# Side-chain fit between a nanobody and a helical repeat protein

A surface of alanine, proline, valine and leucine gives a binder little to grip. Such side chains are compact and nonpolar, so hydrogen bonds must be made with exposed backbone or with the charged residues nearby. This was the problem posed by a mostly helical site on a tetratricopeptide repeat-containing protein from Geodermatophilaceae, against which a series of nanobody variants was ranked. All structures and binding outcomes were computed, and none was measured experimentally.

Target sequence: MTHPFEIDLHSEFLQADLFLSMGQPIEAARVLQRVVAAEPRNEAALELLARSYFGSAQLGRAEETLLRLVELAPANGWARRALARTLERQSRTEEAVPHHRVADALGAD

Starting nanobody: QLQLVESGGGLVQAGGSMRLSCAASRNIDNYFMGWHRQAPGKQRELVAKIFGSDTDYADSVKGRFTISRDNTKNTVYLQMNSLKVEDTAVYYCAAVDDSENEAYWGQGTQVTVSS

Predicted complex (target, then binder):
């Protein structure tokens, strides 16, 4: 039974996913910041948070989030590709090259 | 710098088996190792990957292909059973050193499955 002040993290995650599908990445990021604060190793929440920051052009925050995800899940090719693309949007293309190569070797699209 | 050399490819009839080897020039204990393939006219795709004892496979090869490693020989294997014509491709070995942000590729070995 949930206490009135406790976050229902599953519901918050689903709400953030809906915000993203409706093109509202800023609102998605706000919700996901709470989820990640409560569950800092939640890979699905970190992924969705990174997508939210990227979609709202908060590229420094997207990069920080993706670095955490890559450290937690080094075999996650999607996260490595997303990191490379985030660096490219910051005009840091040379830094993105090794991450693209790693993403390729991990089988990422 | 890590060098990877694939071997064991060739011609095999559909339904047959073949084992590929990927010899590494140094210890591979801490590398993510994988097999990729590129069929004519298609993009390169991941087939299987291994880190430690953890393995993962493309859906198209599950139950037919097995990746394994022998760290004492610095070698990764791909056992391919129940081969189909659609498995015809150049097969590449890949290695990822996450601590150095480095990826390494072999030059590939051809596998041709005839009907």
């Amino acid at each position: 039974m949930t206490h009135p002040f406790e976050i229902d993290l599953h519901s918050e995650f689903l709400q953030a996913d809906l915000f993203l599908s409706m093109g509202q990445p800023i609102e998605a990021a706000r919700v996901l910041q709470r989820v990640v604060a409560a569950e800092p190793r939640n890979e699905a929440a970190l992924e969705l948070l990174a997508r939210s920051y990227f979609g709202s052009a908060q590229l420094g925050r997207a990069e920080e989030t993706l670095l955490r995800l890559v450290e937690l899940a080094p075999a996650n090719g999607w996260a490595r590709r997303a990191l490379a693309r985030t660096l490219e949007r910051q005009s840091r293309t040379e830094e993105a090259v090794p991450h693209h190569r790693v993403a390729d070797a991990l089988g990422a699209d | 710098q890590l060098q990877l050399v694939e071997s064991g490819g060739g011609l095999v009839q559909a339904g047959g088996s073949m084992r590929l080897s990927c010899a590494a020039s140094r210890n591979i204990d801490n590398y993510f190792m994988g097999w990729h393939r590129q069929a004519p006219g298609k993009q390169r795709e991941l087939v299987a990957k291994i880190f430690g004892s953890d393995t993962d496979y493309a859906d198209s090869v599950k139950g037919r292909f097995t990746i394994s490693r022998d760290n004492t020989k610095n070698t990764v294997y791909l056992q391919m059973n129940s081969l189909k014509v659609e498995d015809t491709a150049v097969y590449y070995c890949a290695a990822v050193d996450d601590s150095e942000n480095e990826a390494y590729w072999g030059q590939g070995t051809q596998v041709t499955v005839s009907s």

Residues are numbered sequentially along each chain, without an antibody numbering scheme. In the starting model, binder F32 and K49 met the target loop containing P74 and A75. From CDR3, binder V96 and A103 lay against the target helix spanning R101 to L106, while binder N101 hydrogen-bonded to target R80. Framework residues H36, L46 and W105 together covered target D104, A105 and G107.

## D98A

Binder D98, in CDR3, only grazed target P74. When it was changed to alanine, predicted affinity improved greatly, and the variant became the working design. A98 rested against P74, and its backbone hydrogen-bonded to target R80. Removing a carboxylate from beside a nonpolar ring probably let the loop settle closer.

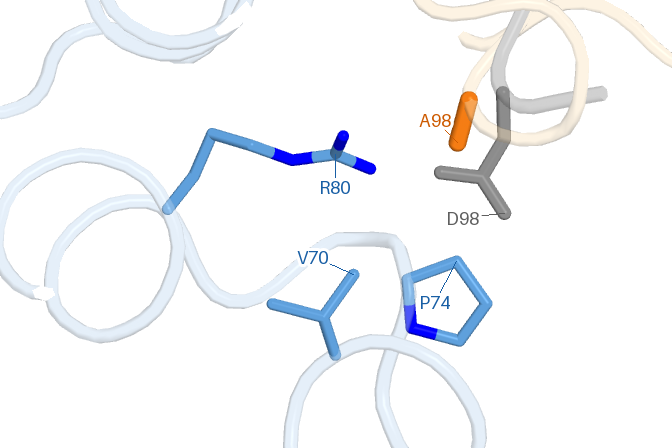
D98A is shown with target V70, P74 and R80, with the old side chain gray, the new one orange and the target residues blue. These views use one predicted model apiece and draw its polar contacts as dashes; the description keeps to bonds found in a majority of the models.

## V96L

Binder V96, in CDR3, sat against target V102, A105 and L106. With leucine there, the interface was predicted to become much weaker, and valine was retained. The variant could not be placed on the target with confidence, so any explanation is tentative, but the longer side chain may not have fitted.

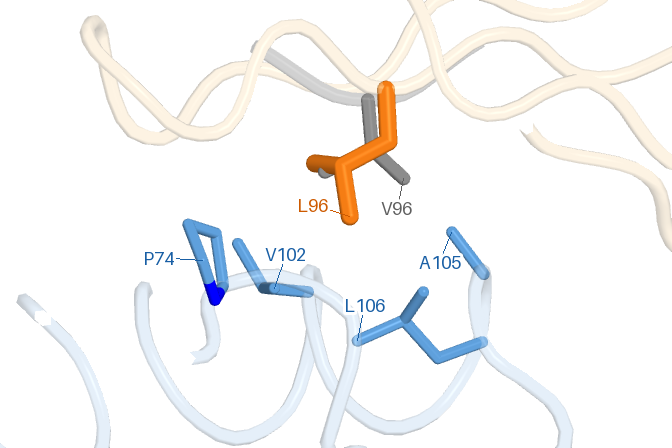
V96L is shown with target P74, V102, A105 and L106.

## V96I

Isoleucine kept valine's branching and added one carbon where binder V96 met target V102, A105 and L106. Modelled association was strongly disfavored relative to the working design. I96 reached the same residues, but the binder shifted, separating its F32 from target L106 and its A98 from target P74. As with leucine, the result suggested little room for extra bulk.

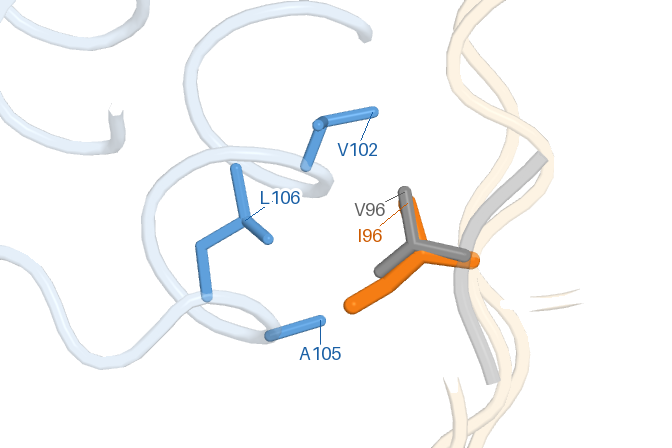
V96I is shown with target V102, A105 and L106.

## A103T

Binder A103, a CDR3 residue lying against target R101 and V102, was changed to threonine. By the model's reckoning, this variant bound about as well as the working design, which kept alanine. T103 also reached target A105, and binder K49 gained a hydrogen bond to the backbone of target L106. These additions brought no evident benefit, although the small side chain appeared to be tolerated.

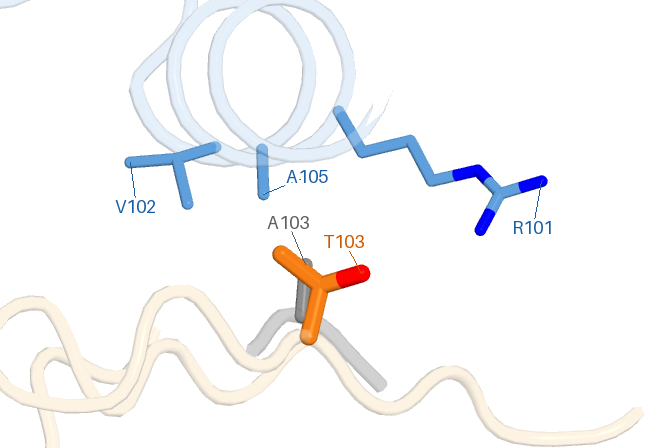
A103T is shown with target R101, V102 and A105.

## N101F

Phenylalanine replaced binder N101, which hydrogen-bonded to target R80 and leaned on target H99. The prediction, in short, was much worse binding. No reliable arrangement of the complex emerged. The ring could not reproduce the amide's hydrogen bond and may also have been too large.

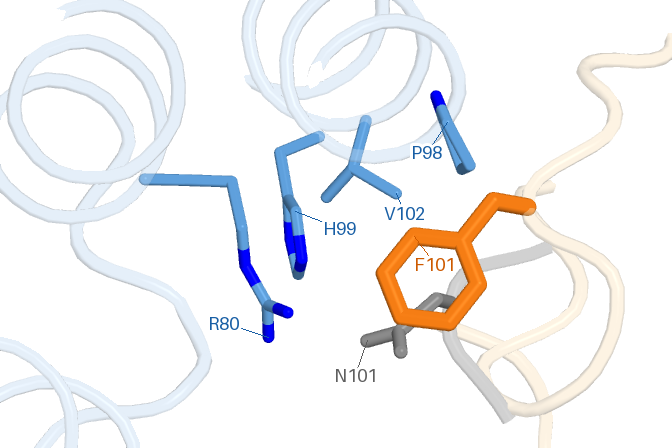
N101F is shown with target R80, P98, H99 and V102.

## N101Q

Glutamine preserved the amide with which binder N101 engaged target R80, but set it one carbon farther out. Predicted affinity was compromised. Q101 still hydrogen-bonded to R80 and lay against it, and binder A94 gained contact with target A105. However, binder A98 lost both its contact with target P74 and its backbone bond to R80, suggesting that the added length displaced the neighboring loop.

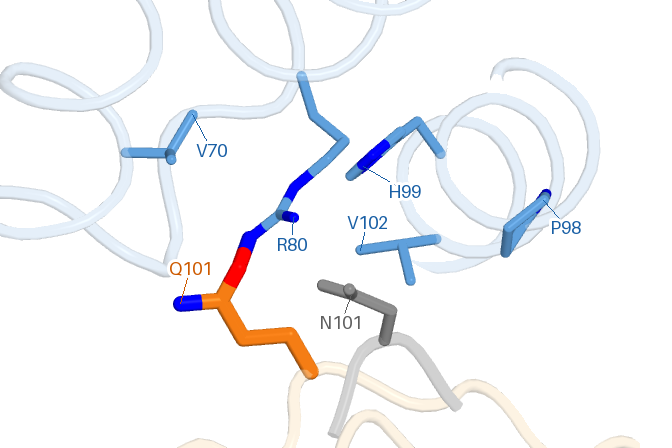
N101Q is shown with target V70, R80, P98, H99 and V102.

## F51A

Binder F51, in CDR2, had no consistent contact with the target. Under the change to alanine, the computed interface became much stronger, and F51A joined D98A in the working design. A51 only brushed target A75, but binder K49 gained hydrogen bonds to the backbone of target A75 and L106, while binder A98 lost its contact with target P74. The benefit was probably indirect, with removal of the ring giving K49 a better approach.

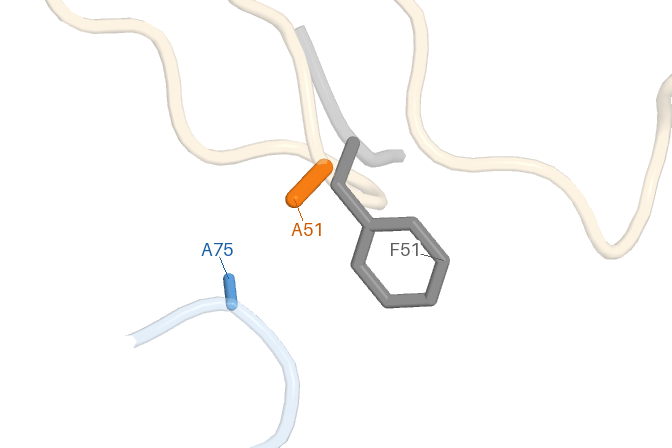
F51A is shown with target A75.

## A103G

Glycine removed the methyl group of binder A103, which now touched target R101, V102 and A105 only lightly. Predicted association was heavily disfavored relative to the working design. With no dependable model of this complex, contacts could not explain the loss. Glycine's flexibility may have loosened the end of CDR3.

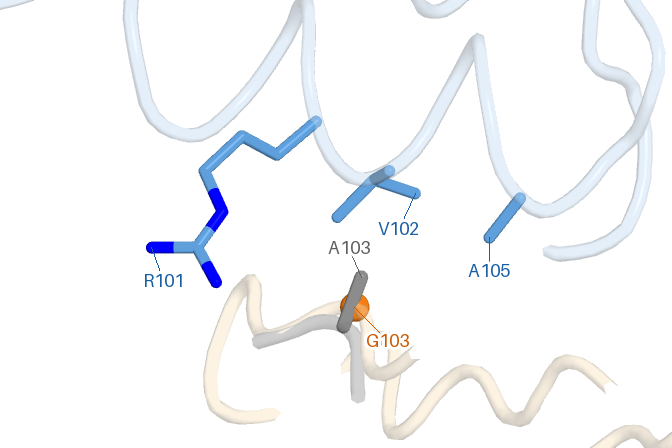
A103G is shown with target R101, V102 and A105.

## A103Q

Glutamine put a longer, polar side chain where binder A103 skimmed target R101, V102 and A105. The model judged this variant a far weaker binder than the working design. Q103 pressed against R101 and A105, while binder V96 lost contact with V102. The longer chain seemed to gain its contacts at the expense of nonpolar packing nearby.

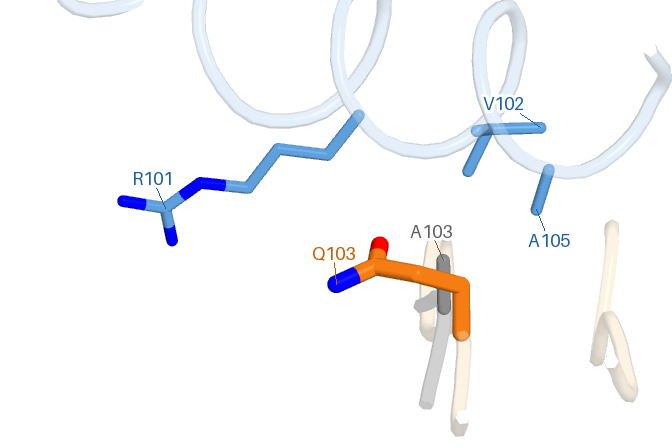
A103Q is shown with target R101, V102 and A105.

## K49H

Histidine replaced binder K49, the CDR2 residue that hydrogen-bonded to the backbone of target A75 and L106. In brief, little or no change in binding was predicted, and lysine stayed. H49 made no lasting contact with the target. The lysine's bonds therefore appeared dispensable, which cast doubt on them as the explanation for F51A.

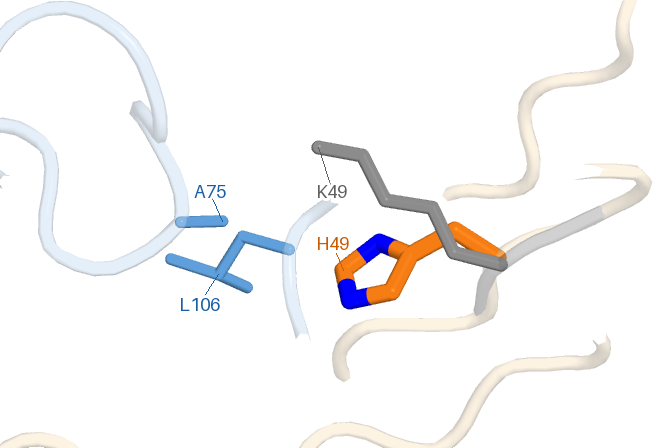
K49H is shown with target A75 and L106.

## N101K

Lysine introduced a positive charge where binder N101 met target R80 and H99. Computed affinity was severely compromised. K101 merely grazed target P98 and V102, and the hydrogen bonds to R80 from both this position and the backbone of binder A98 disappeared. Lysine cannot accept a hydrogen bond from arginine, and the like charges probably repelled each other.

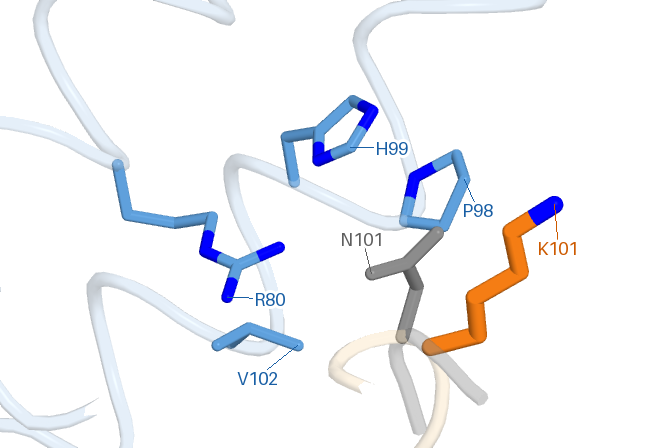
N101K is shown with target R80, P98, H99 and V102.

## A98Y

Binder A98, whose backbone hydrogen-bonded to target R80, was enlarged to tyrosine. The interface was expected to become weaker. Y98 lay on target P74 and A75 without the R80 bond, binder F32 lost contact with both loop residues, and binder K49 lost its bond to A75. The tyrosine apparently competed for a surface that F32 already covered.

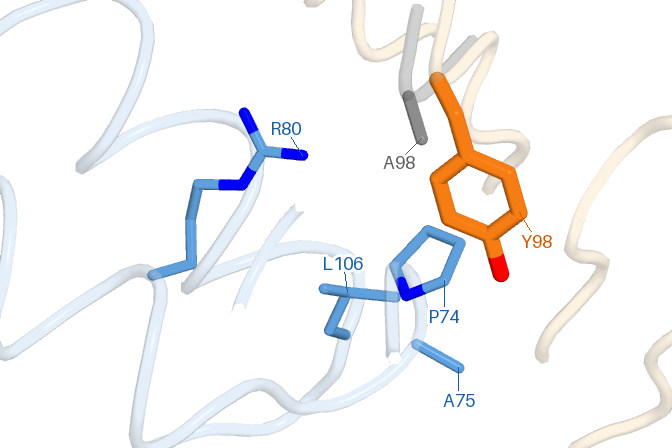
A98Y is shown with target P74, A75, R80 and L106.

## F32S

Serine replaced binder F32, the CDR1 ring resting on target P74 and A75. For this variant, modelled association was far less favorable than for the working design. The binder adopted a different placement, with S32 in glancing contact with target M22. A small polar residue probably could not hold the nonpolar loop.

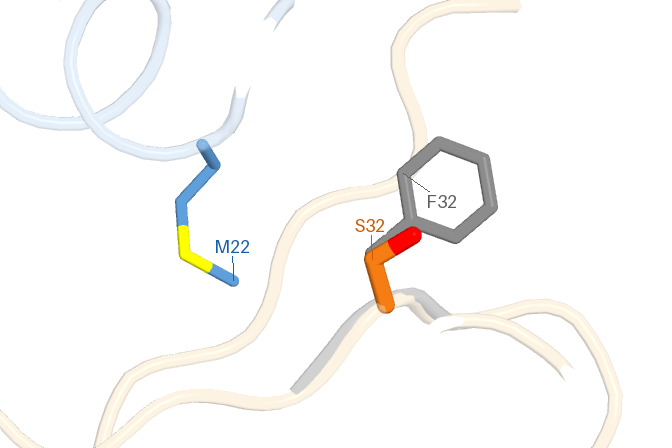
F32S is shown with target M22, with the old binder superimposed on the new placement.

## F32I

Isoleucine exchanged the flat ring of binder F32, again on target P74 and A75, for a branched aliphatic group. By the model's estimate, the variant was a stronger binder than the working design, and the change was carried forward. I32 kept both contacts and also reached target L106. Its shape seemed better suited to bridging the loop and the adjacent helix.

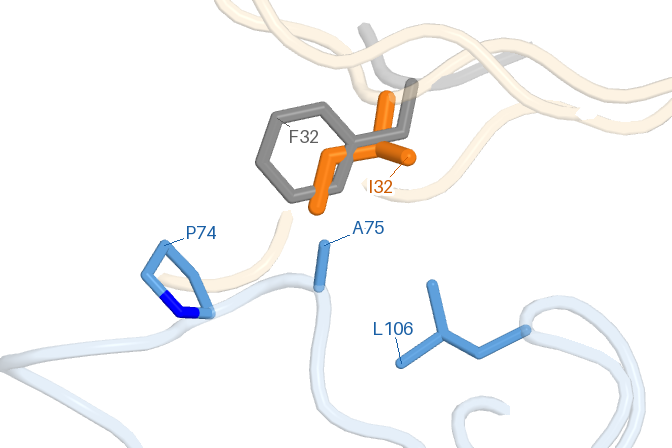
F32I is shown with target P74, A75 and L106.

## A103D

Aspartate placed a negative charge where binder A103 lightly touched target R101, V102 and A105. The forecast, in short, was much worse binding. D103 lay against R101 and formed a salt bridge with it, but no longer touched V102 or A105. The ion pair may not have repaid the cost of stripping water from a carboxylate beside nonpolar residues.

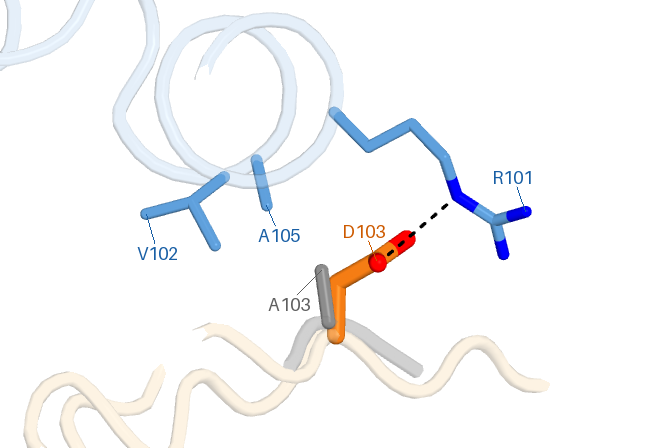
A103D is shown with target R101, V102 and A105.

## N101G

Glycine removed the side chain with which binder N101 engaged target R80 and H99. Predicted affinity was reduced, and asparagine was retained. G101 made only faint contact with target P98 and V102. The missing hydrogen bond, perhaps together with a more flexible loop, was the likely cause.

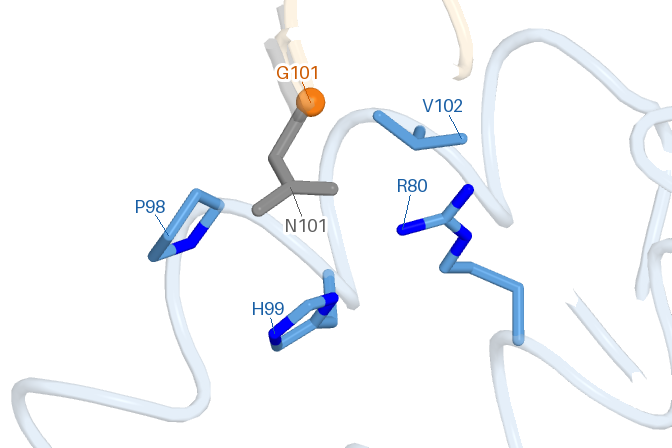
N101G is shown with target R80, P98, H99 and V102.

## F32I, F51A and D98A together

The best design of the series combined F32I, F51A and D98A. Its predicted binding was far better than that of the starting nanobody, and its interface was modelled with confidence.

Final nanobody: QLQLVESGGGLVQAGGSMRLSCAASRNIDNYIMGWHRQAPGKQRELVAKIAGSDTDYADSVKGRFTISRDNTKNTVYLQMNSLKVEDTAVYYCAAVDASENEAYWGQGTQVTVSS

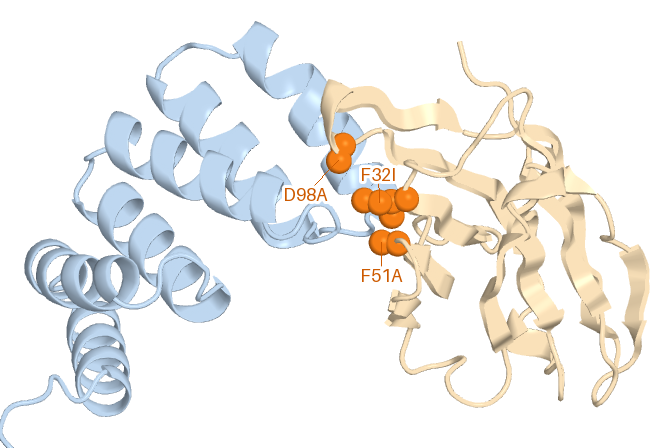
The final complex is shown with the target pale blue, the binder pale orange and the side chains that differ from the start as orange spheres.

The predictions favored compact nonpolar side chains on the target's nonpolar patch: isoleucine at binder position 32, spanning target P74, A75 and L106, and valine at 96, against target V102, A105 and L106. Target R80 was best met by asparagine at binder position 101 and the backbone of alanine at 98. Alanine was preferred to phenylalanine at binder position 51, while 103 accepted alanine or threonine and 49 accepted lysine or histidine. Binder H36 and W105 on target A105, and binder L46 on target G107, completed the interface but were never varied.

The predictions disfavored extra bulk at binder positions 96, 98 and 101, a long side chain at 103, glycine at 101 or 103, and serine at 32. They also disfavored aspartate at 98 or 103 and lysine at 101. A new contact, even a salt bridge, generally counted for less than preserving the fit of the residues around it.